User: What is the target, and where does this antibody Fv sit on it?

Target: MAESIVVPDLWTGHCQCGDHAYEASGIPNDPHLCSCEHCTRLSGAPAMAWVGFHRDALKWTGPVGEPTYFSTWPTLHRGSCQRCRTQLTSVADGSDMIMVAIFSLSRSAELAPVGHSYREEAAPWMAITLAPDPQRRT

Starting Fv: VH: EVQLVQSGAEVKKPGSSVKVSCKASGGSFSNSYISWVRQAPGQGLEWMGAINVMFDLTNYAQKFQGRVTITADESTSTAYMELSSLRSEDTAVYYCARFNRDGPRQWYWGQGTLVTVSS VL: NFMLTQPHSVSESPGKTVTISCTRSSGSISYYNVQWYQQRPGSAPTTVIYEDTKRPSGVPDRFSGSIDSSSNSASLTISGLKTEDEADYYCQSPGSGNFNMIFGGGTKLTVL

Predicted starting complex, target first:
Amino acid sequence: MAESIVVPDLWTGHCQCGDHAYEASGIPNDPHLCSCEHCTRLSGAPAMAWVGFHRDALKWTGPVGEPTYFSTWPTLHRGSCQRCRTQLTSVADGSDMIMVAIFSLSRSAELAPVGHSYREEAAPWMAITLAPDPQRRT
Amino acid sequence: EVQLVQSGAEVKKPGSSVKVSCKASGGSFSNSYISWVRQAPGQGLEWMGAINVMFDLTNYAQKFQGRVTITADESTSTAYMELSSLRSEDTAVYYCARFNRDGPRQWYWGQGTLVTVSS
Amino acid sequence: NFMLTQPHSVSESPGKTVTISCTRSSGSISYYNVQWYQQRPGSAPTTVIYEDTKRPSGVPDRFSGSIDSSSNSASLTISGLKTEDEADYYCQSPGSGNFNMIFGGGTKLTVL
């Protein structure tokens, strides 16, 4: 018997208080870290972790709809919960993709980052080593 | 099974306050979102406000800001809505509705509480 | 914020099919879950559709929900109409950016 493809087609996430909850279907795209100044200042952490889904595959399922947005650029908008301050999304005008914060997903541990954007801007006192891609067929 | 039982009908004078209770059963009360929705005679449904029970976080419709207070008591699994400075136009049936994060993602409704404001 | 617009009333004969529309004024309706509630005279609302298309246990399969992204609208369709379906019907969607429920104005269904 051929090994089953074990990529579940449904990903769920929420902010800390649960006001904003979402479902995303399909294959998560390009999980990565980002250490740009906007990510580090908005989070208070040395990097954020992001993963993409097609916009049409993401649906807001909680009792509160889409989060509120702050524009870090005229065309780039960061969504967060105004109640608990969880960073949730990054949305670029004209893109078919919506980025979600990996650690807002219930299955965050399954999404190992495959890259690190703005790595040269990361704090000099910290070294981040990405794990090898566990993608294997057995 | 999710059930919501509200307190009984009330007759109030203008200028007074009313406090309606909504006792929930079934599922985790802490994971509940409780909304309050009213319906004046012959009118549609009007959202008043809601509480995220776990975090004690409230939000109110602008029309009711300053007159409505929504609270929850986890020890009794009961939510409350208090409306102050009552007017005759506040005569309505007041409903609570419950949404749970960990159940079917639908709203369940209480039976309604008629509040009549008359002199 | 946005509005959900429903026809004020619809009517149809027993055994026939009726469709009630719910049009969203701004933002894409397909990004949010739409609920439909039935309210008979003197009674509390009850859910007949949640998450756009799902029926709670006990709701007959002649009730169905759909989304039309091109018209930015949701629809409740009731086939095999019965006199007991005579009621007010409300669509509802969450508000943006805060914790609220936005209701349509309601549609009175008369079964002739």

Advisor: It is a CENP-V/GFA domain-containing protein from Streptomycetaceae. The modelled site is mostly loops, around target C17–D19, T61–E66 and R83, plus the strand residues E23, K59 and W60. All structures and outcomes here are computed predictions, untested by experiment. Binder residues are marked VH or VL and numbered sequentially along each chain. Each variant is compared with the baseline, the best design so far.

User: VH L57 in CDR-H2 rests against target C17 and R83. Determine whether binding rises after L57→V.

Advisor: No, predicted binding falls sharply, and the variant cannot be placed reliably. Valine is also hydrophobic but may be too short to reach these residues.

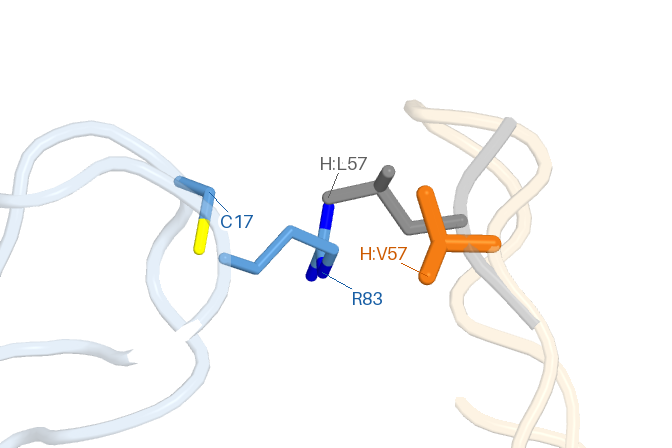
VH L57→V near target C17 and R83, with the old side chain gray, the new one orange and target residues blue. Only one of the repeated predictions is pictured each time, with dashes for its possible hydrogen bonds; the text follows the consensus of the predictions, so the two can differ.

User: VH N52 in CDR-H2 hydrogen-bonds to target D19 and the C17 backbone. Is the N52→F variant worth pursuing?

Advisor: No, it is predicted to bind far worse, with an uncertain pose. Phenylalanine's bulky ring can make neither bond, which probably explains the loss.

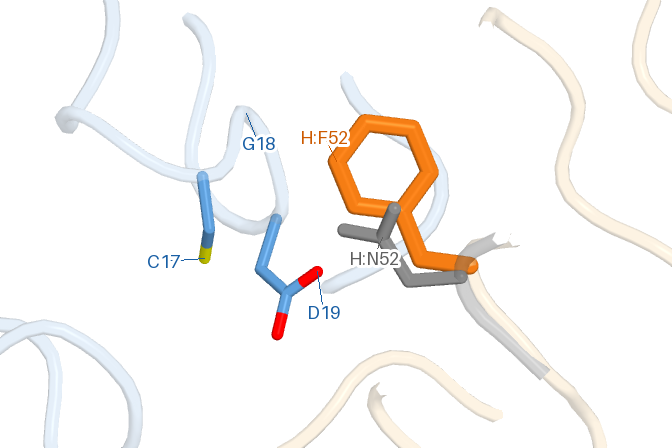
VH N52→F laid onto the baseline pose, near target C17, G18 and D19.

User: Tell me whether VH L57→K with VH W107→Y gains or loses affinity. The leucine meets target C17 and R83, while W107 in CDR-H3 grazes target P63.

Advisor: It loses much of its predicted affinity, and no dependable pose emerges. Lysine would put positive charge beside target R83, though either swap could be responsible.

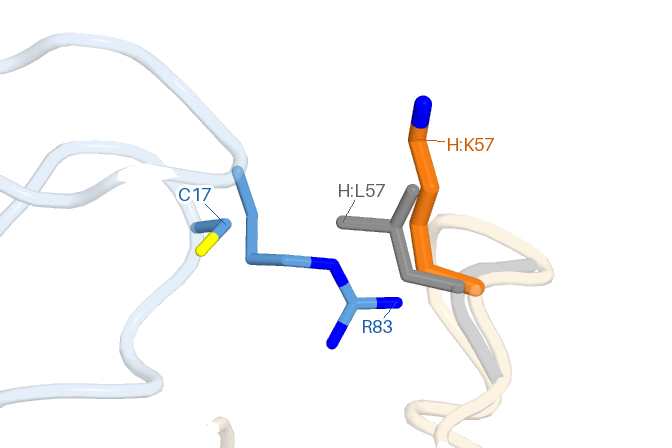
VH L57→K overlaid on the baseline pose beside target C17 and R83.

User: VH R105 in CDR-H3 forms a salt bridge with target E23 and touches T61. VL P94 in CDR-L3 lies against target G65. Is the binder improved by VH R105→L with VL P94→S?

Advisor: It appears not; predicted binding worsens and the placement is unclear. Removing the charge pair, loosening the loop by losing proline, or both may be to blame.

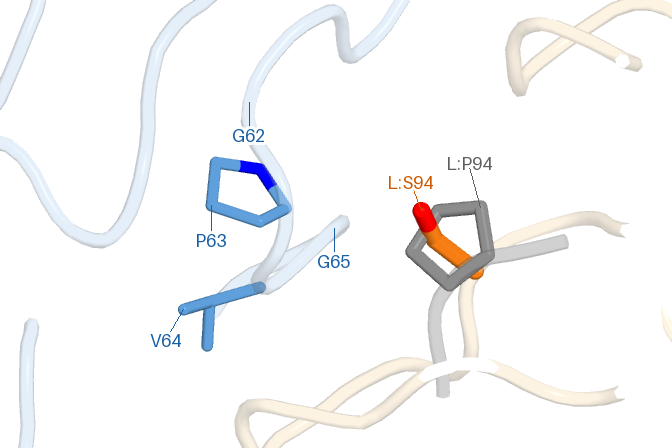
VL P94→S beside target G62, P63, V64 and G65.

User: VH R101 in CDR-H3 hydrogen-bonds to the target C17 backbone, and VL N98 in CDR-L3 brushes target V64 and G65. Does binding rise after VH R101→S with VL N98→I?

Advisor: No, computed binding falls steeply, leaving no trustworthy contacts. Serine probably lacks the reach for arginine's bond, but the isoleucine may hurt too.

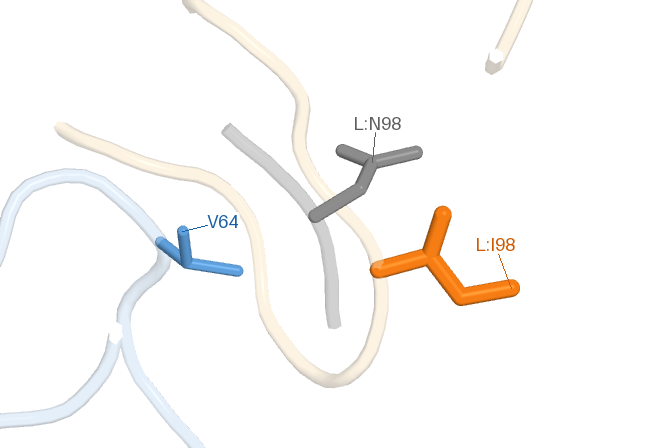
VL N98→I beside target V64.

User: VH Y33 in CDR-H1 hydrogen-bonds to the target backbone at C17, G18 and D19 and leans on D19 and P63. VL N33 in CDR-L1 skims target K59–T61. Is VH Y33→R with VL N33→V worth pursuing?

Advisor: No, it is expected to bind far worse, and its pose is unresolved. Flexible arginine may fit poorly where a flat ring bridges the target loops, although that swap is not isolated.

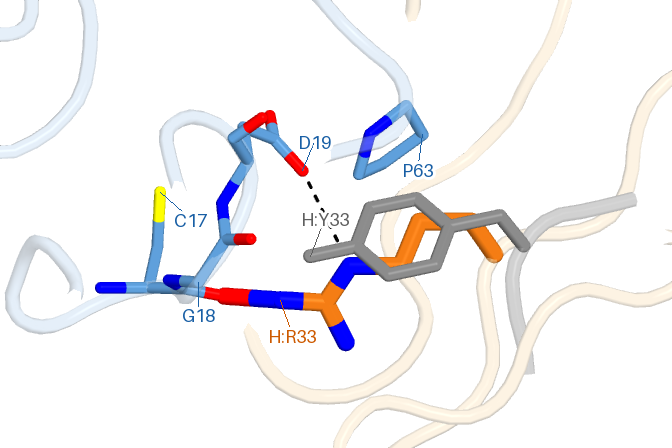
VH Y33→R among target C17, G18, D19 and P63.

User: In CDR-L1, the VL Y31 backbone bonds to that of target W60. VL Y32 lies against target W60 and E66, hydrogen-bonding to E66 and, through its backbone, to K59. Does Y31→K with Y32→I gain or lose affinity?

Advisor: It gains a great deal of predicted affinity, and both swaps enter the baseline. VL K31 keeps the backbone bond, VL I32 makes only glancing contact, and VL G95 loses its backbone bond to target G65. These sparser contacts do not explain the gain.

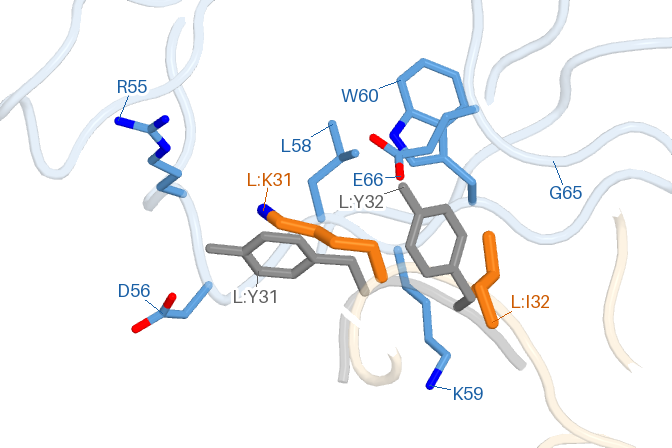
VL Y31→K and Y32→I near target R55, D56, K59, W60 and E66.

User: Is this baseline improved by VH N52→L, replacing the asparagine that bonds to target C17 and D19?

Advisor: It appears not; modelled binding is far worse, with no settled pose. Both leucine and phenylalanine lose here, suggesting that the small polar amide matters.

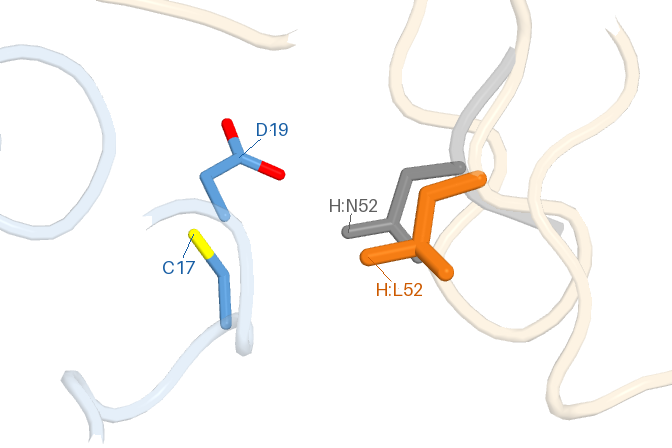
VH N52→L laid onto the baseline pose beside target C17 and D19.

User: VL I32 lightly touches target K59, W60, G65 and E66. Determine whether binding rises after I32→R.

Advisor: No, predicted binding drops sharply and the pose is uncertain. Arginine could in principle pair with target E66, but its length, or its charge near target K59, may outweigh that.

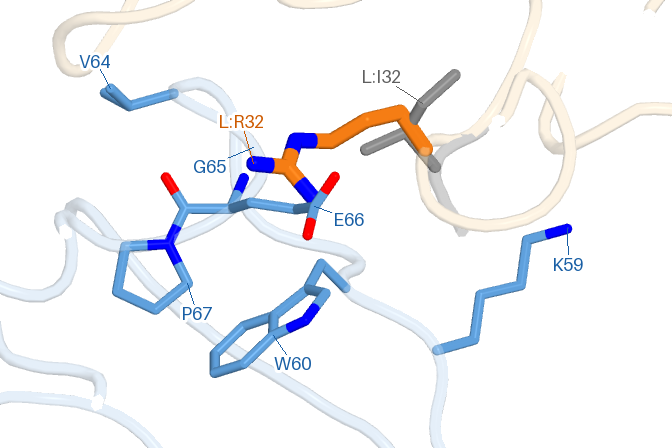
VL I32→R overlaid on the baseline pose near target K59, W60, G65 and E66.

User: Neither VH N100 in CDR-H3 nor VL N98 now touches the target consistently. Is VH N100→L with VL N98→D worth pursuing?

Advisor: Yes, it is predicted to bind better, and both swaps carry forward. VL D98 meets target Q82 and hydrogen-bonds to it. Nearby, backbone bonds form from VL G95 to target G65 and from VL G97 to target H20 and E66. Aspartate may help seat CDR-L3, though VH L100, still without steady contact, could contribute indirectly.

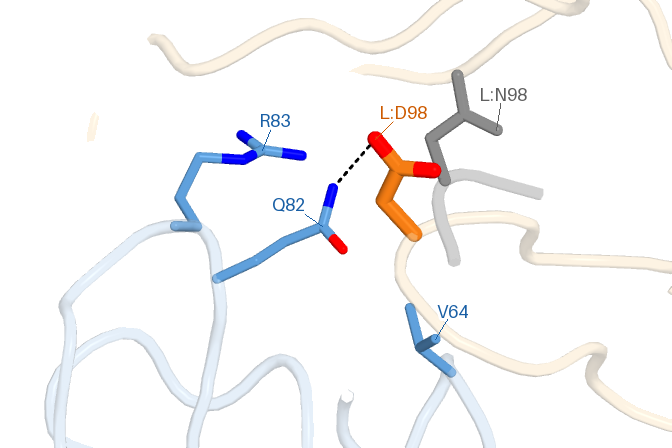
VL N98→D near target V64, Q82 and R83.

User: VH F99 in CDR-H3 covers target G62 and P63, while VL S96 in CDR-L3 grazes target V64 and E66. Tell me whether VH F99→H with VL S96→T gains or loses affinity.

Advisor: It loses predicted affinity. The histidine only brushes target P63, and the threonine stays peripheral. Bonds from VL G95 and VL N100 to the target backbone disappear. A more polar ring may suit the proline less well, though the swaps are not separated.

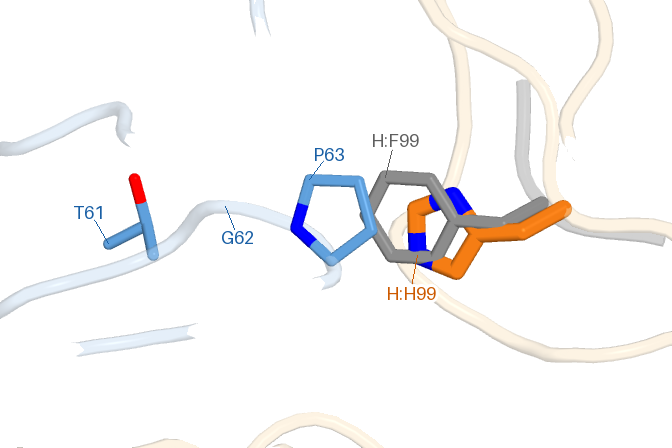
VH F99→H beside target T61, G62 and P63.

User: VH Y33 bonds to target C17–D19 and, like VH F99, presses against target P63. Is the binder improved by VH Y33→N with VH F99→I?

Advisor: It appears not; computed binding is far worse. The asparagine still reaches target D19 and P63 but lacks the backbone bonds, and the isoleucine hardly meets P63. VL D98 loses its bond to target Q82, and VL R24 its salt bridge to target E66. The aromatic rings may together support the wider interface.

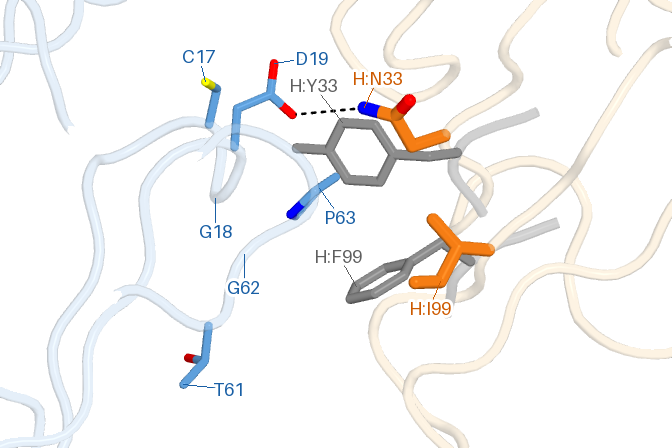
VH Y33→N and F99→I near target C17–D19 and T61–P63.

User: In this baseline, VH R105 just grazes target T61, and VL N33 hydrogen-bonds to target K59. Does binding rise after VH R105→S with VL N33→H?

Advisor: No, it is predicted to fall. The serine bonds to the target T61 backbone, while the histidine rests against target K59 and T61 without asparagine's bond. VL S30 and I32 gain backbone bonds to target K59, but VL K31, G95 and G97 lose bonds elsewhere, perhaps reflecting a less favorable seating of VL.

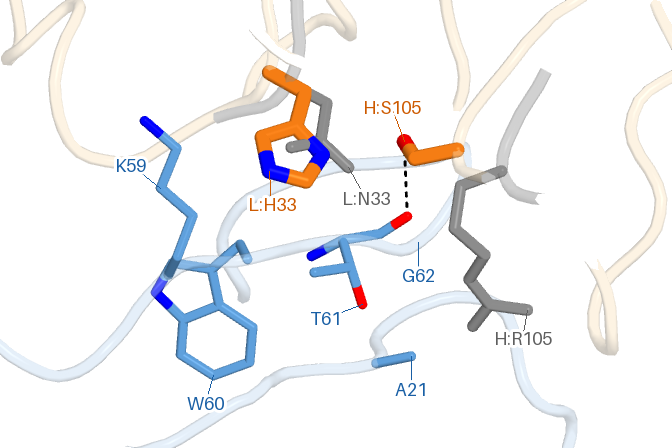
VL N33→H and VH R105→S near target K59, W60 and T61.

User: VH T58 in CDR-H2 skims target R83, and VL D52 in CDR-L2 forms a salt bridge with target K59. Is VH T58→Q with VL D52→Y worth pursuing?

Advisor: No, it is expected to bind far worse and cannot be positioned with confidence. Losing the charge pair is a plausible cause, though the glutamine may contribute.

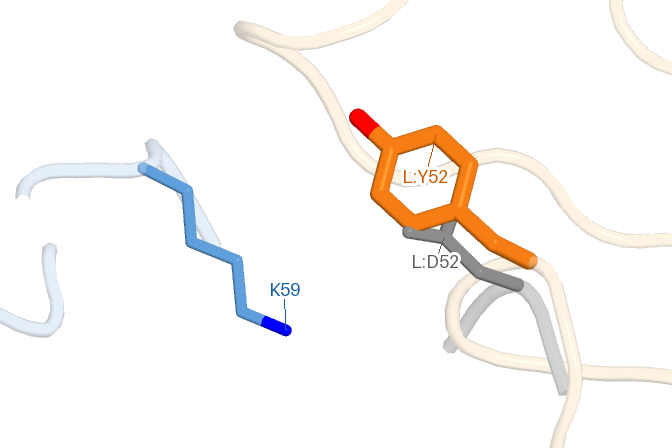
VL D52→Y beside target K59.

User: VL I32 brushes target K59, W60 and G65, and VL G95 in CDR-L3 shares a backbone bond with target G65. Does I32→L with G95→D gain or lose affinity?

Advisor: Predicted affinity drops heavily, with no reliable pose. Replacing glycine may obstruct the close approach of the backbones, but leucine's different branching could also matter.

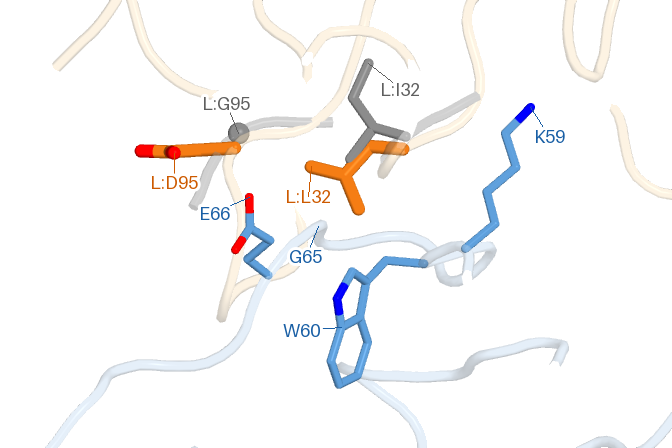
VL I32→L and G95→D laid onto the baseline pose near target K59, W60, G65 and E66.

User: VL N100 in CDR-L3 hydrogen-bonds to the target P63 backbone. Is the binder improved by VL N100→P?

Advisor: It appears so; predicted binding improves, and the swap joins the baseline. Proline trades that bond for contact with target V64. VH Y33 loses its backbone bonds but also reaches target V64, while VH L57 and R101 settle against target C17 and G18, respectively. Nonpolar contact and a stiffer loop may outweigh the lost bonds.

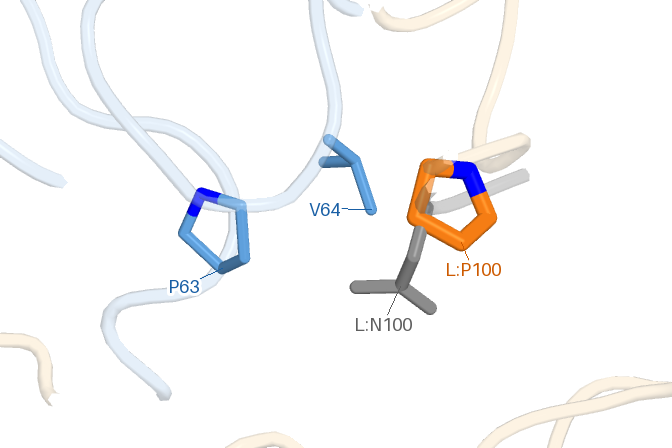
VL N100→P beside target P63 and V64.

User: Which design comes out best?

Advisor: The one combining VH N100→L with VL Y31→K, Y32→I, N98→D and N100→P. It is predicted to bind far better than the start, and its interface is modelled with confidence.

Final Fv: VH: EVQLVQSGAEVKKPGSSVKVSCKASGGSFSNSYISWVRQAPGQGLEWMGAINVMFDLTNYAQKFQGRVTITADESTSTAYMELSSLRSEDTAVYYCARFLRDGPRQWYWGQGTLVTVSS VL: NFMLTQPHSVSESPGKTVTISCTRSSGSISKINVQWYQQRPGSAPTTVIYEDTKRPSGVPDRFSGSIDSSSNSASLTISGLKTEDEADYYCQSPGSGDFPMIFGGGTKLTVL

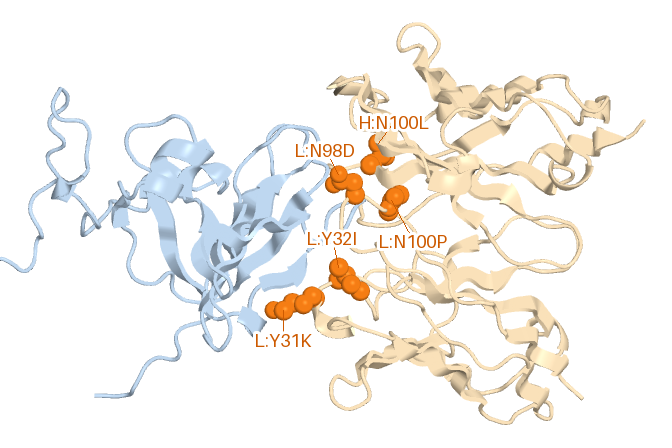
The final complex, with the target pale blue, the binder pale orange and side chains that differ from the start as orange spheres.

User: What does this target want from a binder?

Advisor: The predictions favor rings against target G62–G65: aromatics at VH Y33, F99 and W107, and prolines at VL P94 and P100. Around target C17 and D19, they favor a small polar amide at VH N52, with hydrophobic cover from VH F55 and L57.

Charged target residues meet complementary partners in the final model: D19 pairs with VH R101, E23 with VH R105, K59 with VL D52, and E66 with VL R24. VL D98 now bonds to target H20 and lies against R83, while VL K31 bonds to the target backbone at R55 and W60.

The clearest swaps to avoid, each seen alone, are large hydrophobics at VH 52, valine at VH 57 and arginine at VL 32. Paired swaps also argue, less specifically, against replacing the VH aromatics, removing charge partners or adding a side chain at VL G95.